Interviewer: The target is a DRBM domain-containing protein from Trametes cubensis: MWGYLPQLNQWGGTALNWETERVGGKDHIPIFKAIPVYHGERLEVFAAQGESKKAAKENAAALMAQSGHC

The starting antibody Fv is: VH: EVQLVESGGGLVQPGGSLRLSCAASGFTSSMVAYHWVRQAPGKGLEWVASIFVANSYTSYADSVKGRFTISADTSKNTAYLQMNSLRAEDTAVYYCARSRVYFNIRSLTVDHFPYWGQGTLVTVSS VL: DIQMTQSPSSLSASVGDRVTITCRASQSIFTSFAWYQQKPGKAPKLLIYSDSKLQSGVPSRFSGSRSGTDFTLTISSLQPEDFATYYCQQNYFSSLPYTFGQGTKVEIK

Backbone model:
């Protein structure tokens, strides 16, 4: 199921980038962290984890999308 | 609508520990940050620590790093400040504040502090 | 370190005066600024957020502006209830650091 990531990437264009890295887990069940970077600023409050780089980015994108409705 | 009530202040000896609580009422969301701001007698405001509830991201002022721990319990709508290895210079009124976390083109993800408690006094003295 | 230099540290003014308080950030960063009012024995109260937006319930005589790293709070016609201490605040995302200016006490002349 697709989340908010494609929409945010299109909206942000070249201003929105992602830092991803493996932060733990076992060899066959890794844990990745994704941090959105907007205009060169790391948005740490929207950092999230997942079992793949894509899943971590999707989870971070969901946090960003949730905030836009407040 | 949002109200914040601090508790847990008091008199404590240097080297001692104290746990402050900040109970929030009204709007409940994981998309909030809690902040502790202190004010020593006759002095200005000093930011101490913040926590973003949704991912438990925390940040601390250099003056308290390694001694203080901020945490939150979403089920109780409450933030905490565990203060260890207390020093005389930690004497202050400690305010709890809460802000919304949001994203837009021109704003930071954690902005201004619209909600403040009335403060709780911590006195560190022999 | 990010520092907020607030000036003046105190001022005396009469009811009806126009009052201007300035904050300067030590670094150019992508942030927003806020202004707070604090009366003795009370918690700070948010006046201005996002550089120039007025918080709900705050009188329109308060305004904020930004020029580069210089931030200004203006009270167009000082009222008796405006005698208080004012703090600027800079918000910066990447480490959630918050820096307050040292305060400006506005007193009755």
């Amino acid at each position: 199921m697709w989340g908010y990531l494609p929409q945010l990437n299109q909206w942000g264009g070249t201003a929105l980038n992602w830092e991803t890295e493996r932060v733990g887990g076992k060899d066959h069940i890794p844990i990745f962290k994704a941090i959105p970077v907007y205009h060169g600023e790391r948005l740490e409050v929207f950092a999230a984890q997942g079992e793949s780089k894509k899943a971590a980015k999707e989870n971070a994108a969901a946090l960003m999308a949730q905030s836009g409705h407040c | 609508e949002v109200q914040l009530v601090e508790s847990g202040g008091g008199l404590v000896q240097p080297g001692g520990s104290l746990r402050l609580s900040c109970a929030a009422s009204g709007f409940t969301s994981s998309m909030v940050a809690y902040h502790w701001v202190r004010q020593a007698p006759g002095k200005g405001l000093e930011w101490v620590a913040s926590i973003f509830v949704a991912n438990s991201y925390t940040s601390y002022a250099d003056s308290v790093k390694g001694r203080f721990t901020i945490s939150a319990d979403t089920s109780k709508n409450t933030a905490y400040l565990q203060m260890n290895s207390l020093r005389a210079e930690d004497t202050a009124v400690y305010y709890c504040a809460r802000s919304r976390v949001y994203f837009n083109i021109r704003s930071l993800t954690v902005d201004h502090f619209p909600y403040w408690g009335q403060g709780t006094l911590v006195t560190v003295s022999s | 370190d990010i520092q907020m230099t607030q000036s003046p540290s105190s001022l005396s003014a009469s009811v009806g005066d126009r009052v201007t308080i300035t904050c300067r950030a030590s670094q150019s960063i992508f942030t927003s600024f806020a202004w707070y009012q604090q009366k003795p024995g009370k918690a700070p109260k948010l006046l201005i957020y996002s550089d120039s937006k007025l918080q709900s319930g705050v009188p329109s005589r308060f305004s904020g502006s930004r020029s580069g790293t210089d931030f200004t709070l203006t009270i167009s016609s000082l009222q008796p209830e405006d005698f208080a201490t004012y703090y600027c605040q800079q918000n910066y995302f990447s480490s959630l650091p918050y820096t307050f200016g040292q305060g400006t006490k506005v007193e009755i002349k």

Where is the site?

Designer: It spans the target's helical residues L8, W11 and L63 to S67, strand residue Y38, and loop residues H39, E41 to A47 and G68 to C70. Numbering is sequential along each chain, and antibody residues are marked heavy or light. All structures and outcomes here are computed predictions, not measurements.

Interviewer: What do heavy F52V in CDR-H2 and light F93E in CDR-L3 do?

Designer: That candidate ranks worse, so the start remains the parent sequence, the one we build on. Neither is placed reliably on the target, so contacts cannot explain the difference.

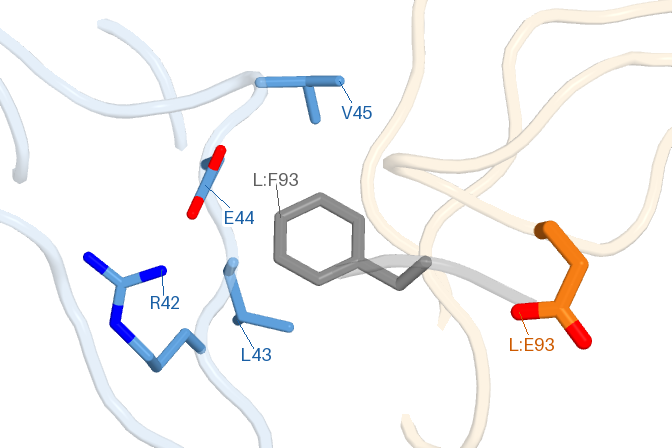
Light F93E near target R42, L43, E44 and V45, with the old side chain gray, the new one orange and target residues blue. In every panel, a dashed line is a polar contact in that particular model; the discussion ignores those that don't recur across predictions.

Interviewer: And light Y92R with light P97L, both in CDR-L3?

Designer: Predicted binding is far stronger, and both edits enter the parent sequence. The antibody now has a well-defined position, with light R92 forming a salt bridge to target E41, a charge pairing tyrosine cannot offer. Light L97 has no consistent target contact, but replacing proline may reshape the loop, so either edit could be responsible.

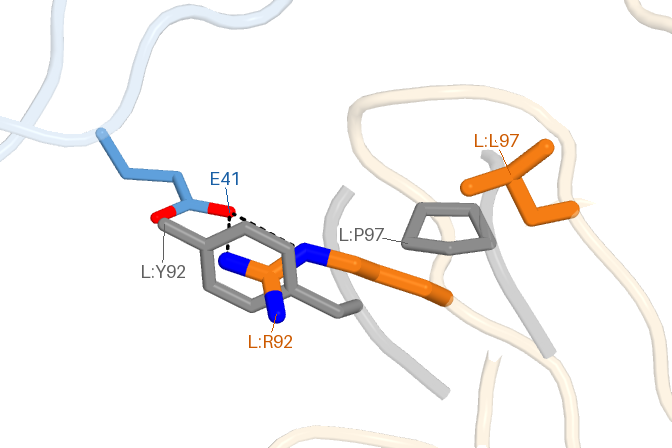
Light Y92R and light P97L with target E41.

Interviewer: What about heavy Y102R with heavy I105G, in CDR-H3?

Designer: They are predicted to be harmless but bring no gain, so neither is kept. Heavy 102 exchanges packing on target G68 for a glancing touch of S67. Heavy I105 rests on target W11, whereas glycine only grazes W11 and Y38. New packing of heavy F103 on target Y38 may compensate.

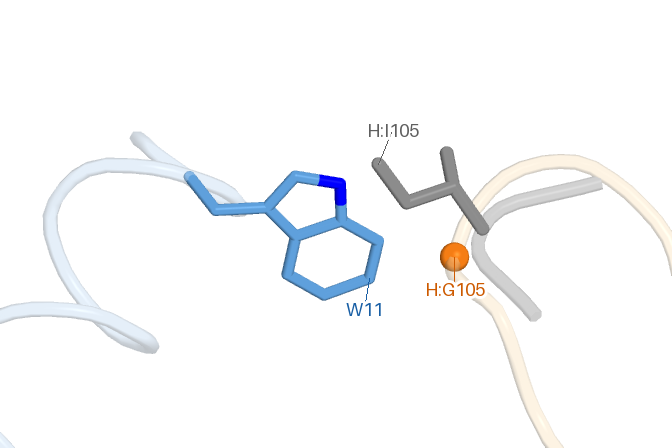
Heavy I105G beside target W11.

Interviewer: Suppose heavy Y102R comes with heavy I105F instead?

Designer: This candidate ranks better and becomes the parent sequence. Where isoleucine meets only target W11, heavy F105 reaches target L8, W11, G12, Y38, M64 and C70. Heavy F103 also shifts from target W11 to Y38. The previous candidate shares heavy R102, which points to the phenylalanine, probably because its ring covers a largely hydrophobic patch.

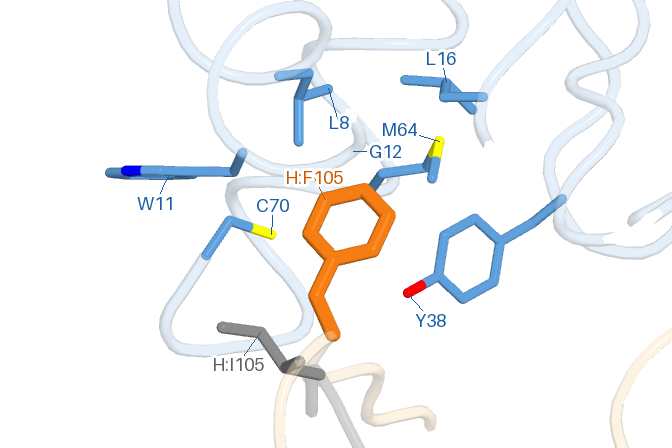
Heavy I105F among target L8, W11, G12, L16, Y38, M64 and C70.

Interviewer: How do heavy F52Y and heavy N55H fare in CDR-H2?

Designer: They are predicted to weaken binding and are dropped. Heavy 52 leaves target V45 and F46 to hydrogen-bond with S67. Heavy N55 bonds to the backbone of target V45 and A47, while histidine keeps only the V45 bond. Heavy Y57 also loses its bond to target E44. The larger side chains may disturb a close fit.

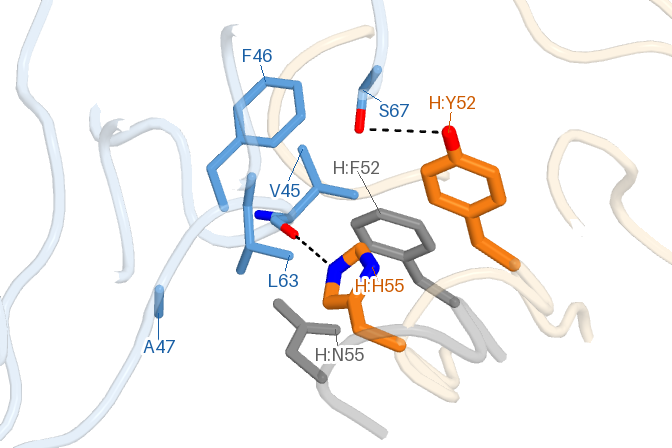
Heavy N55H and heavy F52Y with target V45, F46, A47, L63 and S67.

Interviewer: And heavy F103Y in CDR-H3 with light S94I in CDR-L3?

Designer: The pair ranks worse, so the parent sequence stands. Heavy F103 lies against target Y38, L43, F46 and M64, and of these tyrosine retains only F46, perhaps because its hydroxyl suits that greasy surface poorly. Light I94 preserves the backbone bonds to target E44 and V45 but cannot make serine's hydrogen bond to E41. Either loss could matter.

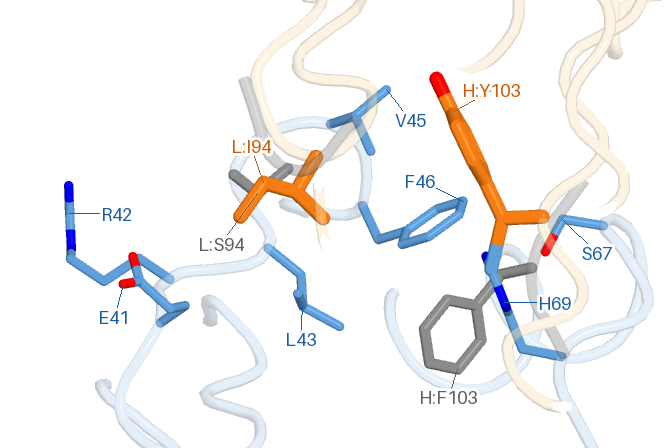
Heavy F103Y and light S94I with target E41, R42, L43, V45, F46, S67 and H69.

Interviewer: What happens with heavy Y57K in CDR-H2 and light L96Y in CDR-L3?

Designer: Predicted binding is far weaker, and neither stays. In the parent sequence both residues touch target V45, and heavy Y57 hydrogen-bonds to target E44. Lysine might seem a natural partner for that glutamate, but the candidate has no dependable placement, leaving the cause unclear.

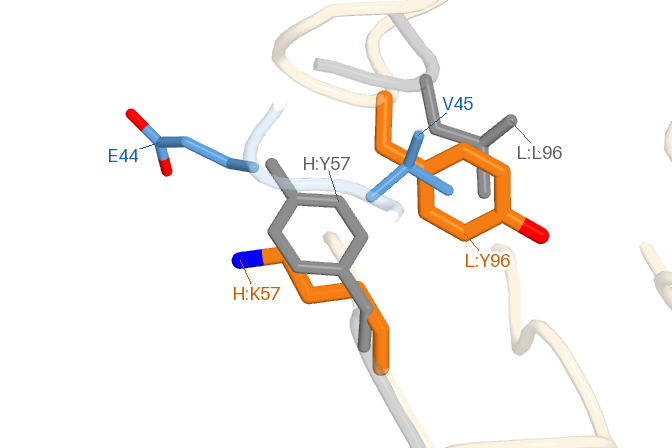
Heavy Y57K and light L96Y near target E44 and V45.

Interviewer: How about reverting with heavy R102Y and adding heavy F105S?

Designer: That is predicted to be harmful and is set aside. Either residue at heavy 102 just brushes target S67, but heavy S105 keeps only target W11 from phenylalanine's broad patch. Lost hydrophobic coverage is the likelier cause.

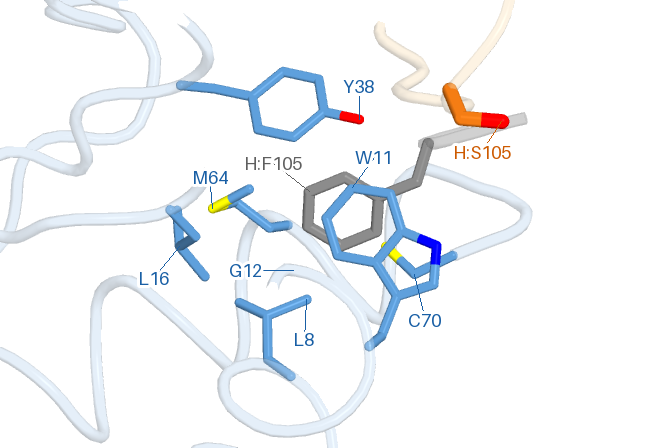
Heavy F105S among target L8, W11, G12, L16, Y38, M64 and C70.

Interviewer: And heavy F52R with light L96F?

Designer: It ranks far worse and is discarded. In the parent sequence, heavy F52 covers target V45 and F46, and light L96 meets V45 too. A charge or a bulkier ring may fit badly there, but the new arrangement is too uncertain to tell.

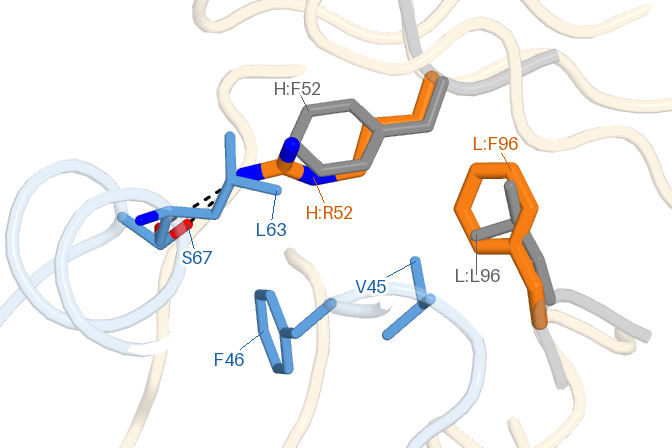
Heavy F52R and light L96F with target V45, F46, L63 and S67.

Interviewer: What does heavy F105L do alone?

Designer: Predicted binding is about unchanged, and phenylalanine stays. Leucine packs only against target W11 and Y38, with a backbone hydrogen bond to Y38. An aromatic ring therefore seems optional, though the earlier isoleucine suggests that shape matters alongside hydrophobicity.

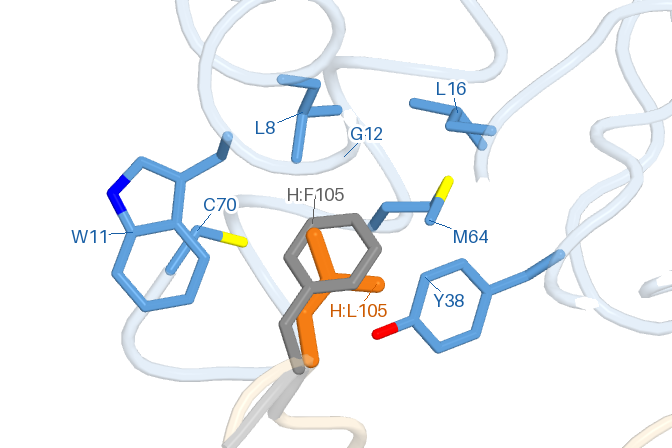
Heavy F105L among target L8, W11, G12, L16, Y38, M64 and C70.

Interviewer: And light F93W?

Designer: It is predicted to be helpful and joins the parent sequence. Light 93 moves from target V45 and F46 to L43. Meanwhile heavy F103 leaves target Y38 and L43 for W11 and gains a backbone bond with target H69, against which heavy R102 now packs. The larger ring may help partly by resettling CDR-H3.

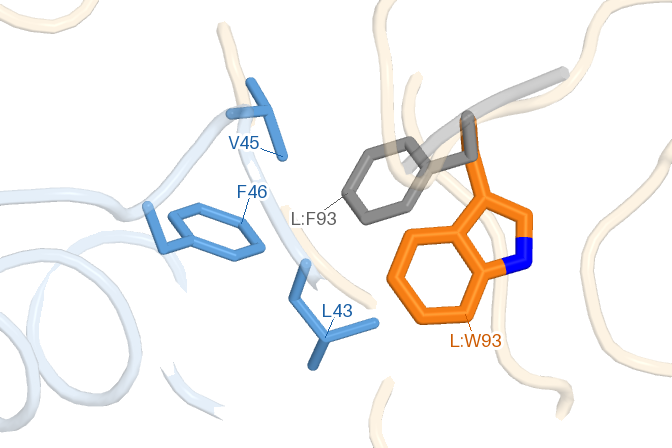
Light F93W with target L43, V45 and F46.

Interviewer: What about light F30L, in CDR-L1?

Designer: This edit ranks worse and is not kept. Phenylalanine spans target Y38, E41 and L43, while leucine reaches only E41, suggesting that the ring's breadth matters. CDR-H3 also loses its newly gained contacts with target H69 and W11.

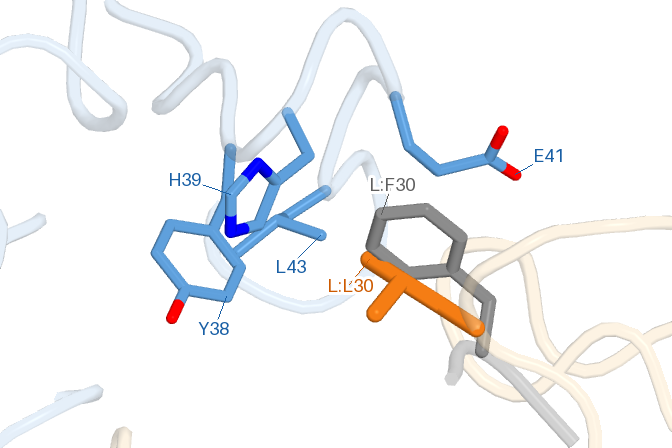
Light F30L with target Y38, H39, E41 and L43.

Interviewer: And heavy R106H in CDR-H3 with light L96W?

Designer: They are predicted to weaken binding greatly, so both are dropped. Heavy 106 has no stable target contact either way, and light 96 still meets target V45. Those same CDR-H3 contacts disappear. Crowding by tryptophan is plausible, but the contacts do not explain so large a fall.

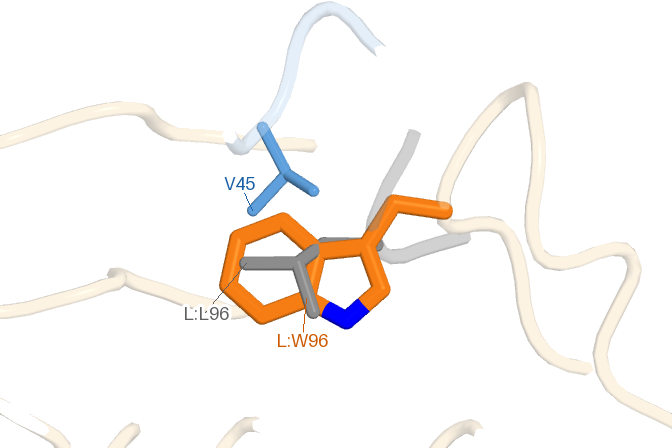
Light L96W beside target V45.

Interviewer: How does light F30R fare?

Designer: It ranks far worse, so phenylalanine remains. Arginine lies against target H39 and E41 without a salt bridge and gives up Y38 and L43, while CDR-H3 again loses target H69. Hydrophobic coverage appears more useful here than positive charge.

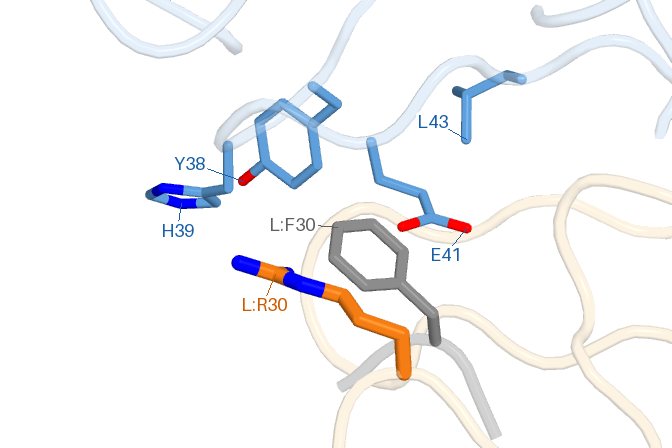
Light F30R with target Y38, H39, E41 and L43.

Interviewer: And light F30V?

Designer: Predicted binding is weaker, and the parent sequence holds. Valine makes no persistent target contact, presumably being too short to reach the surface phenylalanine covers.

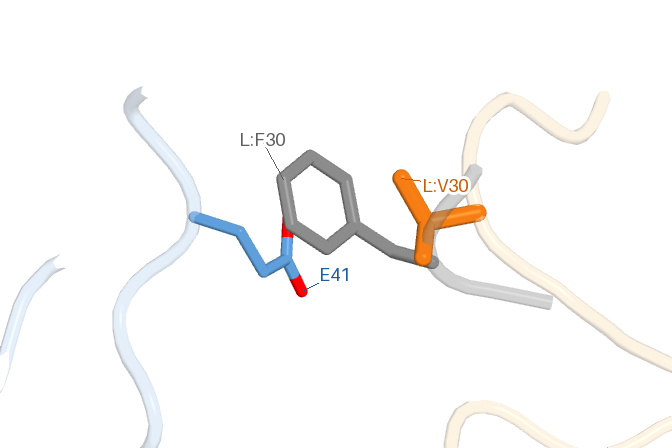
Light F30V near target E41, with the old binder laid onto the new pose.

Interviewer: What about its neighbor, light I29V?

Designer: That edit is predicted to be harmful and is left out. Isoleucine touches target H39, and valine, one carbon smaller, loses that contact. The CDR-H3 contacts with target H69 go too, so the cost may not be purely local.

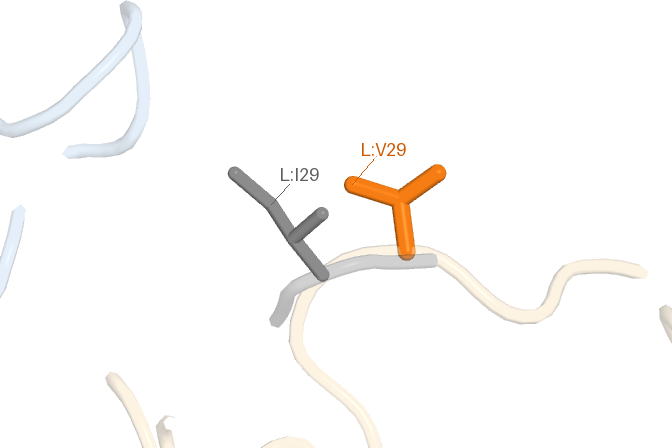
Light I29V, with the old binder laid onto the new pose and no target residue close enough to draw.

Interviewer: Which design ranks best overall?

Designer: The one carrying heavy Y102R and I105F with light Y92R, F93W and P97L. It ranks far better than the start, and its predicted interface is confident: VH: EVQLVESGGGLVQPGGSLRLSCAASGFTSSMVAYHWVRQAPGKGLEWVASIFVANSYTSYADSVKGRFTISADTSKNTAYLQMNSLRAEDTAVYYCARSRVRFNFRSLTVDHFPYWGQGTLVTVSS VL: DIQMTQSPSSLSASVGDRVTITCRASQSIFTSFAWYQQKPGKAPKLLIYSDSKLQSGVPSRFSGSRSGTDFTLTISSLQPEDFATYYCQQNRWSSLLYTFGQGTKVEIK

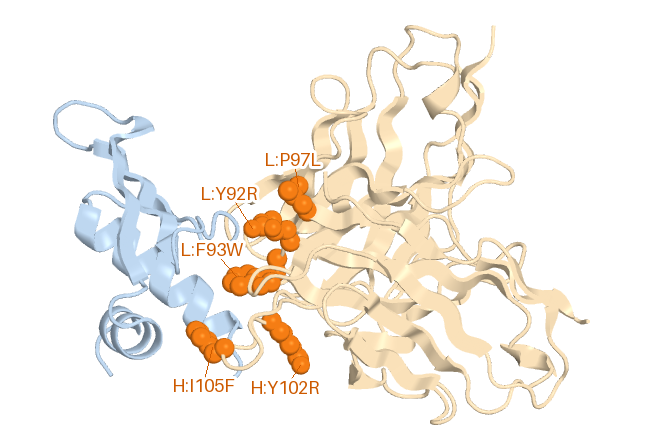
The whole final complex, target pale blue and binder pale orange, with side chains that differ from the start as orange spheres.

Interviewer: So what does this target want from a binder?

Designer: The predictions favor hydrophobic packing supported by well-placed polar contacts. Single edits support phenylalanine or leucine at heavy 105 against target W11, tryptophan at light 93 against target L43, phenylalanine at light 30 across target Y38 and L43, and isoleucine at light 29 against target H39.

Paired edits give less certain support to light R92 and S94 as polar partners for target E41, heavy N55 bonding to the target backbone, heavy Y57 bonding to target E44, and heavy F52 and F103 packing on target F46.

The predictions disfavor smaller side chains at light 29 and 30, and arginine at light 30. They also favor keeping leucine at light 96 against target V45: every candidate with an aromatic there ranks far worse, though each carries a second edit.